The target is an acyl dehydratase from Pseudomonadota.

Target sequence: MTGKQICIEDVHVGLVLPELVKQPTTSMLFRFSAVTWNAHRIHYDEPYARSEGHDRVLVQATMHGAFLLQIITGFAGPAGRVTEFTYSNRGKAMPGDILTLGGTVTELDDAAAIVGCDIWERNHQHVICAVGSARILLPRRG

Starting minibinder: GDDPIRTLRLSDSPAGRIVQEAIVLFTDFLTAPDLEEALRRELRKILRFMRENGMTLREFLDIAIPYFRSPNEVEV

Folding the sequences together gives this model.
Amino acid sequence: MTGKQICIEDVHVGLVLPELVKQPTTSMLFRFSAVTWNAHRIHYDEPYARSEGHDRVLVQATMHGAFLLQIITGFAGPAGRVTEFTYSNRGKAMPGDILTLGGTVTELDDAAAIVGCDIWERNHQHVICAVGSARILLPRRG
Amino acid sequence: GDDPIRTLRLSDSPAGRIVQEAIVLFTDFLTAPDLEEALRRELRKILRFMRENGMTLREFLDIAIPYFRSPNEVEV
Repeated sequence: MTGKQICIEDVHVGLVLPELVKQPTTSMLFRFSAVTWNAHRIHYDEPYARSEGHDRVLVQATMHGAFLLQIITGFAGPAGRVTEFTYSNRGKAMPGDILTLGGTVTELDDAAAIVGCDIWERNHQHVICAVGSARILLPRRG
Repeated sequence: GDDPIRTLRLSDSPAGRIVQEAIVLFTDFLTAPDLEEALRRELRKILRFMRENGMTLREFLDIAIPYFRSPNEVEV
């Protein structure tokens, strides 16, 4: 699949998207906060995070969104175009957690060459951390 | 109960493709596993994109940053 552009003819409802695995680090959290102007202490201040009832600092809500976007753009390929993407948080993640991104095709509009997907992020314990959906315009093969 | 954190709607127009690419490139930069990967690989892709589109850094960041800021900084 790597390097091969998926086309509308390759897709059916129920198709499982290739998985993506991420492991956030405190360095990633710092960089994410710095460049997105997110100064919330919960993402970099361990004593503060513990005072709020968490074991460690927390992965940013929008970092979950970034990971979800990556599984969609990876599926769409270089000639695919994301036309809609949305997500919501469901659970917390901390540095060191292993997060698996997955999804399935849920809608197919062959006339418009548009594919709808449901997507999710879950941790090693199979707890859903985030969910989302997307619509993708795919090229035709031929 | 959870409203979406972000919703992205883009046309398949030249402008929409530029916005999508900026967001994708920034996503890759933000999620690089370490600083060396971010600077050696992902930042260079951003700089090339900016050059190809005649875009200043300010213009690039004005497109990309708002997508990744939470409306509520306390949400996780």

Every structure here is a computed model of target and binder together, and every outcome is a prediction rather than a measurement.

## Round 1: Arg69Phe/Glu73Gly

The binder's loop residue Arg69 lies against target Thr36 and Trp37 and hydrogen-bonds to the Thr36 backbone, while its Glu73 has no steady partner. The variant is predicted to bind neither more nor less strongly, so the starting design remains the parent. Phe69 gives up the hydrogen bond but adds packing on target Val35, perhaps an even trade.

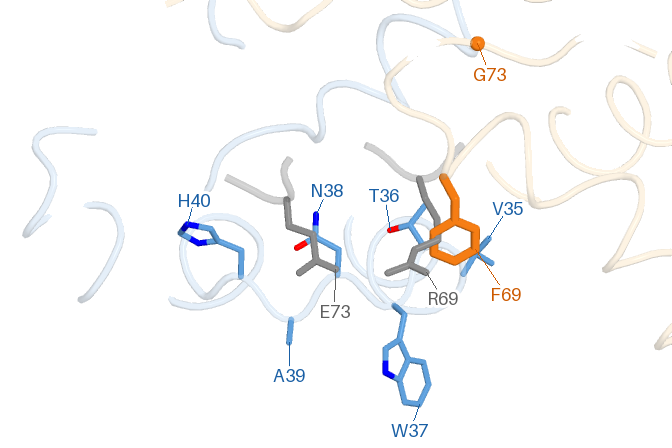
Arg69Phe/Glu73Gly near target Val35 to His40, with old side chains gray, new ones orange and target residues blue. These views use one predicted model apiece and draw its polar contacts as dashes; the text goes by what most predictions agree on, which may be fewer bonds.

## Round 2: Arg6Tyr/Asp34Asn

Arg6, in the binder's first strand, hydrogen-bonds through its backbone to target Thr86 and Tyr87 and packs against the latter. Asp34, in a binder loop, grazes target Arg31. The variant is modelled as an improved binder and becomes the parent. Tyr6 keeps the Tyr87 contacts, loses the Thr86 bond and reaches target Thr62, whereas Asn34 still only grazes Arg31. A ring bridging the target's strand and helix is a plausible explanation, but neither substitution is tested alone.

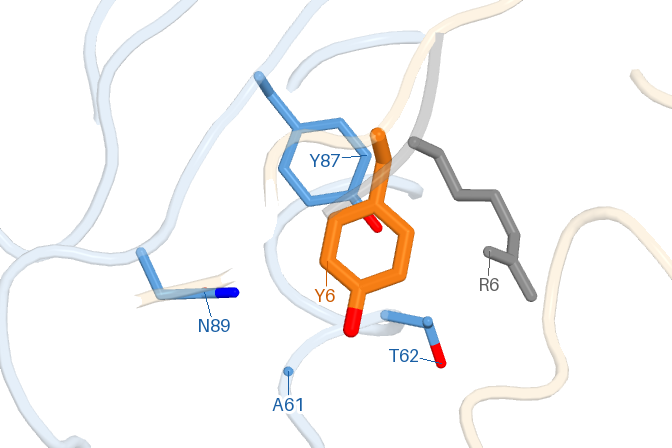
Arg6Tyr with target Ala61, Thr62, Tyr87 and Asn89.

## Round 3: Glu73Gly

In this parent, Glu73 on the binder's second strand hydrogen-bonds to target Asn38. Predicted engagement is comparable with glycine there, and the parent stays. Gly73 makes no steady contact, so that bond seems to be worth little.

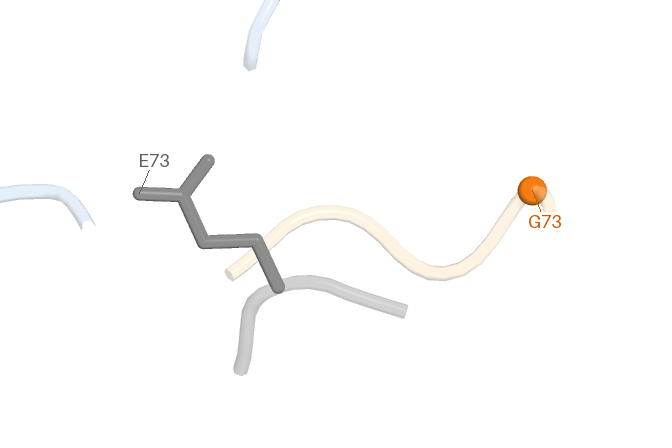
Glu73Gly, with the old binder overlaid on the new pose and no target residue close enough to draw.

## Round 4: Glu73Arg

The same glutamate, with its bond to target Asn38, now becomes arginine. This variant is the stronger predicted binder and takes over as parent. Arg73 has no steady partner either, although binder Leu30 and Thr31 gain packing on target Arg31 and Phe32, respectively, and a few other contacts lapse. Since glycine made no difference, simply removing the acid is probably not enough. The effect may be electrostatic or indirect; the contacts do not settle it.

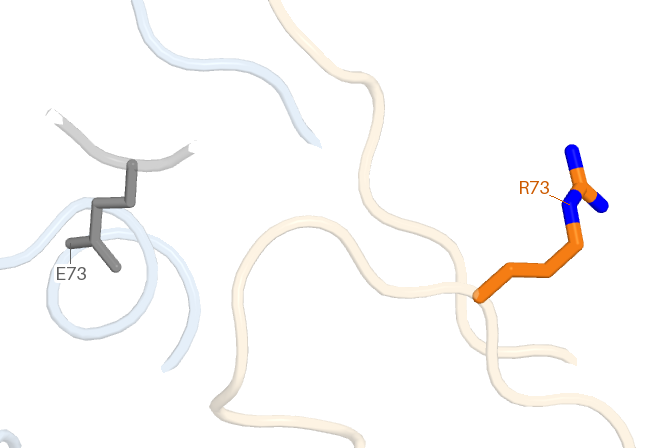
Glu73Arg, with the old binder overlaid on the new pose and no target residue within drawing range.

## Round 5: Asp3Asn/Ile65Val

The binder's Asp3, in its opening loop, forms a salt bridge with target Arg90, and Ile65 in its third helix brushes target Val35. The variant is computed to be equivalent to the parent and is not kept. Asn3 hydrogen-bonds to the target's Asn89 backbone instead, and Val65 remains marginal. One polar contact can apparently stand in for another here.

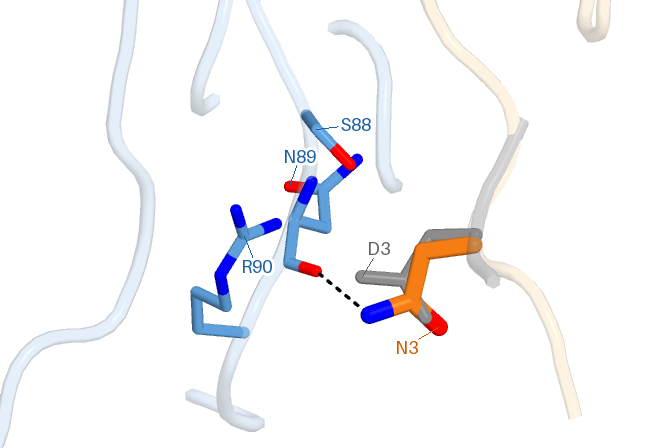
Asp3Asn beside target Ser88, Asn89 and Arg90.

## Round 6: Leu10Ile/Ala32Met

Binder Leu10 pairs backbone to backbone with target Thr83, and the backbone of Ala32, just past the binder's first helix, hydrogen-bonds to target Arg31. Predicted engagement is reduced, and the parent stays. Both bonds survive, but binder Leu30 and Thr31 lose their packing on target Arg31 and Phe32 as other contacts form. Methionine may crowd the end of the helix, though isoleucine could equally be responsible.

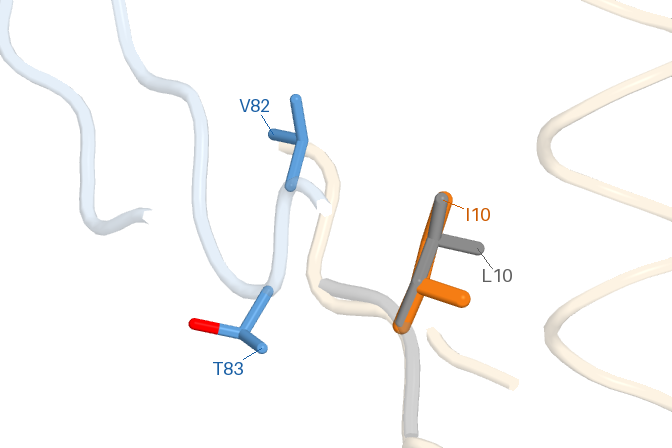
Leu10Ile beside target Val82 and Thr83.

## Round 7: Arg69Phe

Binder Arg69 now just rests on target Thr36. With phenylalanine there, the variant is predicted to be much the weaker binder and is dropped. Phe69 adds packing on target Trp37, but neighbouring binder Phe68 loses its backbone hydrogen bond to target Thr62. The rigid ring may displace the end of the third helix. The same substitution was tolerated alongside Glu73Gly in round 1, so its cost seems to depend on the surrounding sequence.

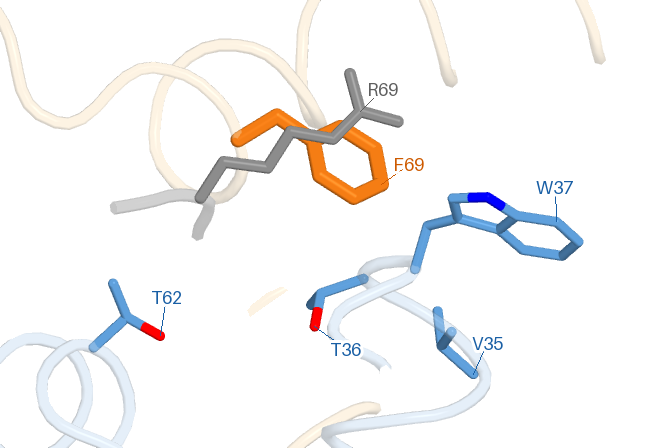
Arg69Phe with target Val35, Thr36, Trp37 and Thr62.

## Round 8: Asn34Asp/Arg69Phe

Binder Asn34, which skims target Ser27 and Arg31, reverts to aspartate while Arg69, on target Thr36, again becomes phenylalanine. The variant is modelled as a badly compromised binder, and the parent stands. Asp34 hardly reaches Arg31, and Phe69 spreads over target Thr36, Trp37 and Asn38. Round 7 suggests that phenylalanine suffices for the loss, although no loss of the Thr62 bond is seen here, leaving the mechanism uncertain.

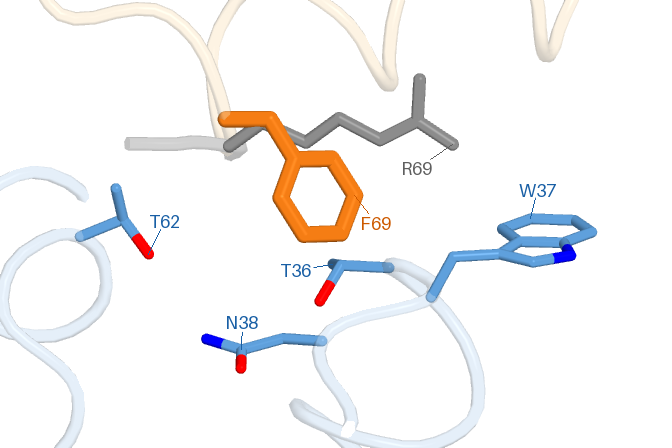
Arg69Phe with target Thr36, Trp37, Asn38 and Thr62.

## Round 9: Leu10Phe/Phe68Leu

Binder Leu10 pairs with the target's Thr83 backbone, while Phe68 packs against target Phe32 and bonds to Thr62. Predicted engagement falls sharply, so neither substitution is kept. Phe10 holds the pairing and adds target Val82, but Leu68 makes only glancing contacts. Losing the packing between two aromatic rings is the likelier cause, though the substitutions are not separated.

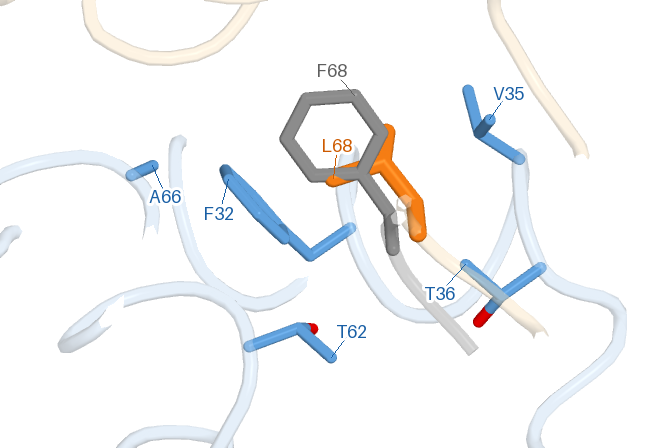
Phe68Leu among target Phe32, Val35, Thr36, Thr62 and Ala66.

## Round 10: Thr27Leu

Thr27, in the binder's first helix, sits against target Ala66 and Gln70. The leucine variant is expected to bind far more weakly and is set aside. Leu27 also reaches target Phe67, but the whole pose shifts. Binder Tyr6 pairs with target Asn89 instead of Tyr87, and binder Leu8 loses its pairing with target Phe85. The larger side chain probably acts as a wedge, pushing the strand out of register.

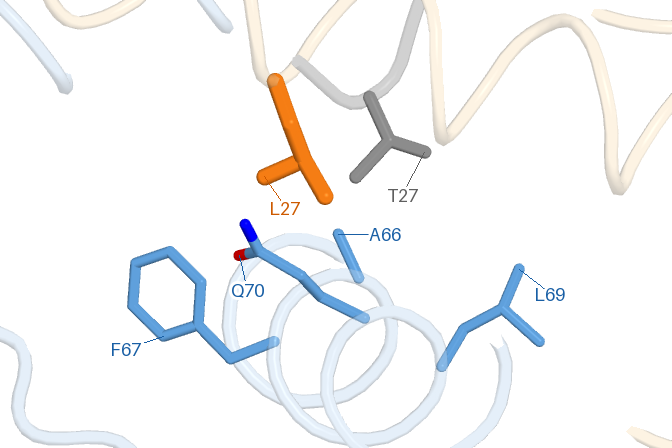
Thr27Leu against target Ala66, Phe67, Leu69 and Gln70.

## Round 11: Ala32Gly

Binder Ala32, whose backbone bonds to target Arg31, loses its methyl group. The variant is computed to be a poorer binder, and the parent stays. Gly32 keeps the bond, yet binder Phe29 and Leu30 lose contacts with Arg31. Alanine may hold this turn in a shape that flexible glycine loosens and bulkier residues distort.

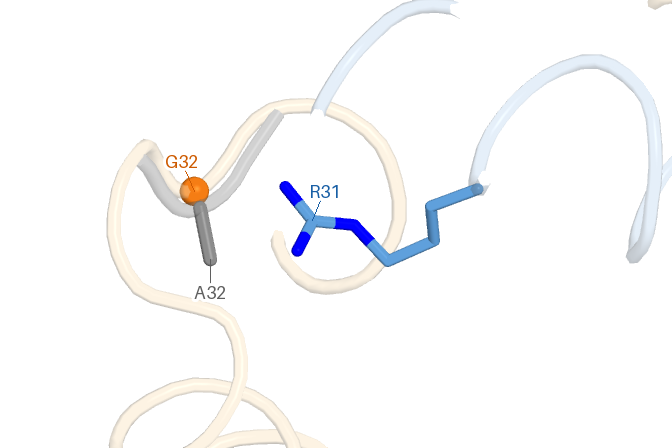
Ala32Gly beside target Arg31.

## Round 12: Asp28Asn/Ala32Gly

Asp28, in the binder's first helix, hydrogen-bonds to target Gln70, and binder Ala32 to target Arg31. Predicted engagement is greatly reduced, and the pair is dropped. Gly32 retains its bond, but Asn28 has no steady partner, and binder Pro33 and Leu35 lose backbone bonds to target Thr25 and Ser27. The drop exceeds that for glycine alone, suggesting that the carboxylate, a stronger acceptor than an amide, helps anchor the helix.

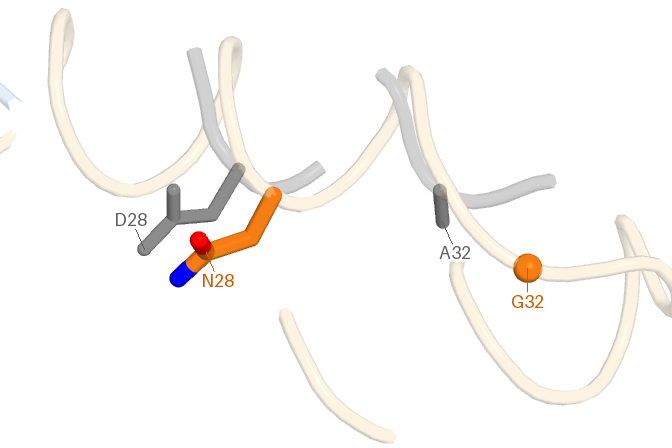
Asp28Asn/Ala32Gly, with the old binder overlaid on the new pose and no target residue near enough to show.

## Round 13: Arg9Gln

Arg9, on the binder's first strand, lies along target Glu84 and forms a salt bridge with it. The glutamine variant is the weaker predicted binder and is not kept. Shorter and uncharged, Gln9 only brushes target Thr83 and Glu84, so the ion pair probably reinforces the strand pairing.

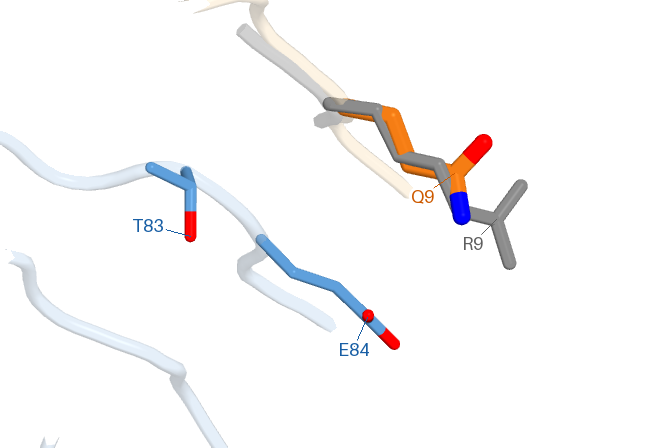
Arg9Gln opposite target Thr83 and Glu84.

## Round 14: Thr27Leu/Asn34Asp

Binder Thr27 packs on target Ala66 and Gln70, while binder Asn34 skims target Ser27 and Arg31. The variant is modelled as a severely compromised binder, leaving the parent in place. Asp34 finds no steady partner, and the pose and strand pairing shift as in round 10, pointing again to the bulk of Leu27.

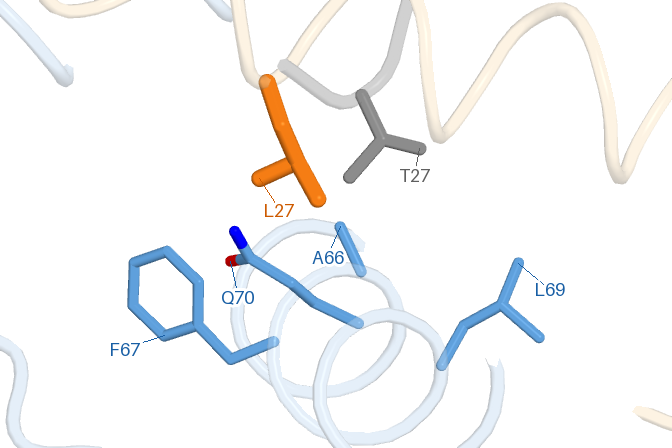
Thr27Leu with target Ala66, Phe67, Leu69 and Gln70.

## Round 15: Ala32Leu/Pro33Tyr

These binder loop residues make backbone hydrogen bonds, Ala32 to target Arg31 and Pro33 to target Thr25. Predicted engagement is far lower, and the parent stays. Leu32 keeps its bond and Tyr33 reaches target Gln23 and Met28, but the Thr25 bond goes, as does binder Leu30's hold on Arg31. Added bulk, the loss of proline's rigidity, or both may reshape the loop.

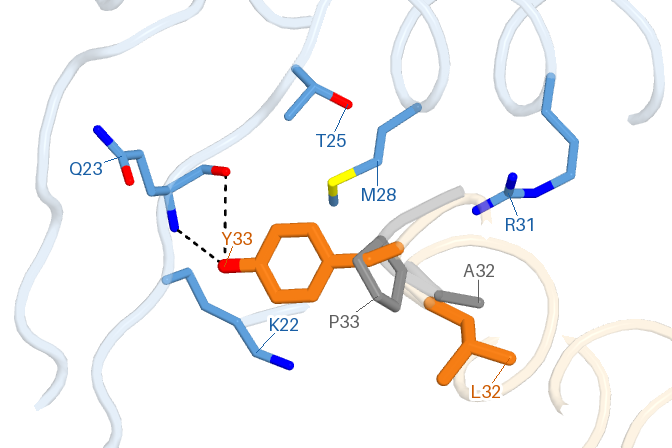
Ala32Leu/Pro33Tyr near target Lys22, Gln23, Thr25, Met28 and Arg31.

## Round 16: Arg9Gln/Phe29His

Binder Arg9 forms its salt bridge with target Glu84, and Phe29, in the first helix, both packs against target Arg31 and bonds to it through the backbone. The variant is predicted to bind much more weakly and is discarded. Both new residues make only glancing contacts. The loss is larger than for Arg9Gln alone, so the smaller, more polar histidine probably suits Arg31 less well than phenylalanine does.

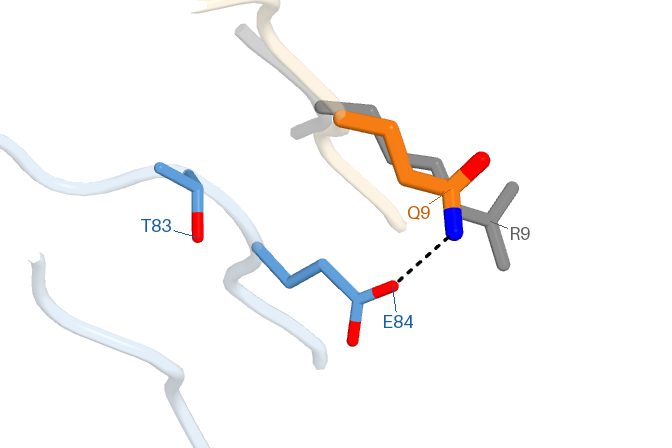
Arg9Gln beside target Thr83 and Glu84.

## The resulting design

The best design is the round 4 variant, carrying Arg6Tyr/Asp34Asn/Glu73Arg. Its modelled interface is confident, and it is predicted to bind far better than the starting design.

Final sequence: GDDPIYTLRLSDSPAGRIVQEAIVLFTDFLTAPNLEEALRRELRKILRFMRENGMTLREFLDIAIPYFRSPNRVEV

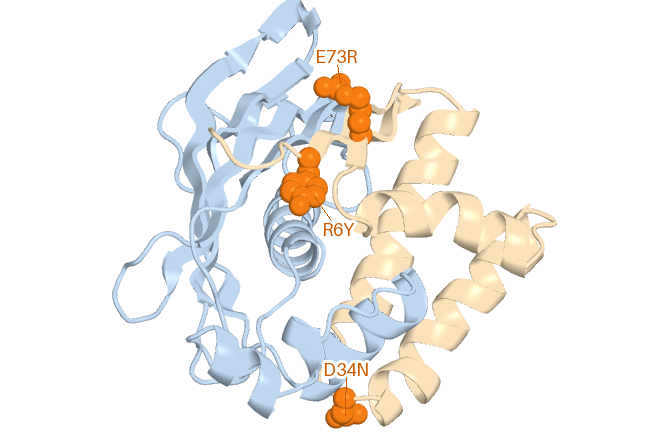
The final complex, with the target pale blue, the binder pale orange and the substituted side chains as orange spheres.

## What this target wants

The predictions favor a binder strand whose residues 6, 8 and 10 pair with target Tyr87, Phe85 and Thr83, with a long, positive side chain at 9 for target Glu84. Tyrosine at 6 and asparagine at 34 are favored as a pair.

Against the target's helices, the models prefer a small residue at binder position 27, aspartate at 28 for target Gln70, and phenylalanine at 29 for target Arg31. Binder Leu30 and Thr31 pack alongside, and Ala32 and Pro33 appear to shape the following turn. An aromatic ring at 68, against target Phe32, also looks worth keeping. Arginine is favored at 69 and 73, the latter without any steady contact, while positions 3 and 65 seem to tolerate conservative changes.

The predictions argue against extra bulk at 27, glycine or probably a large residue at 32, neutralizing 9 or 28, and phenylalanine at 69 in this background. Added hydrophobic contact repeatedly fails to improve predicted binding when it comes at the expense of existing backbone hydrogen bonds.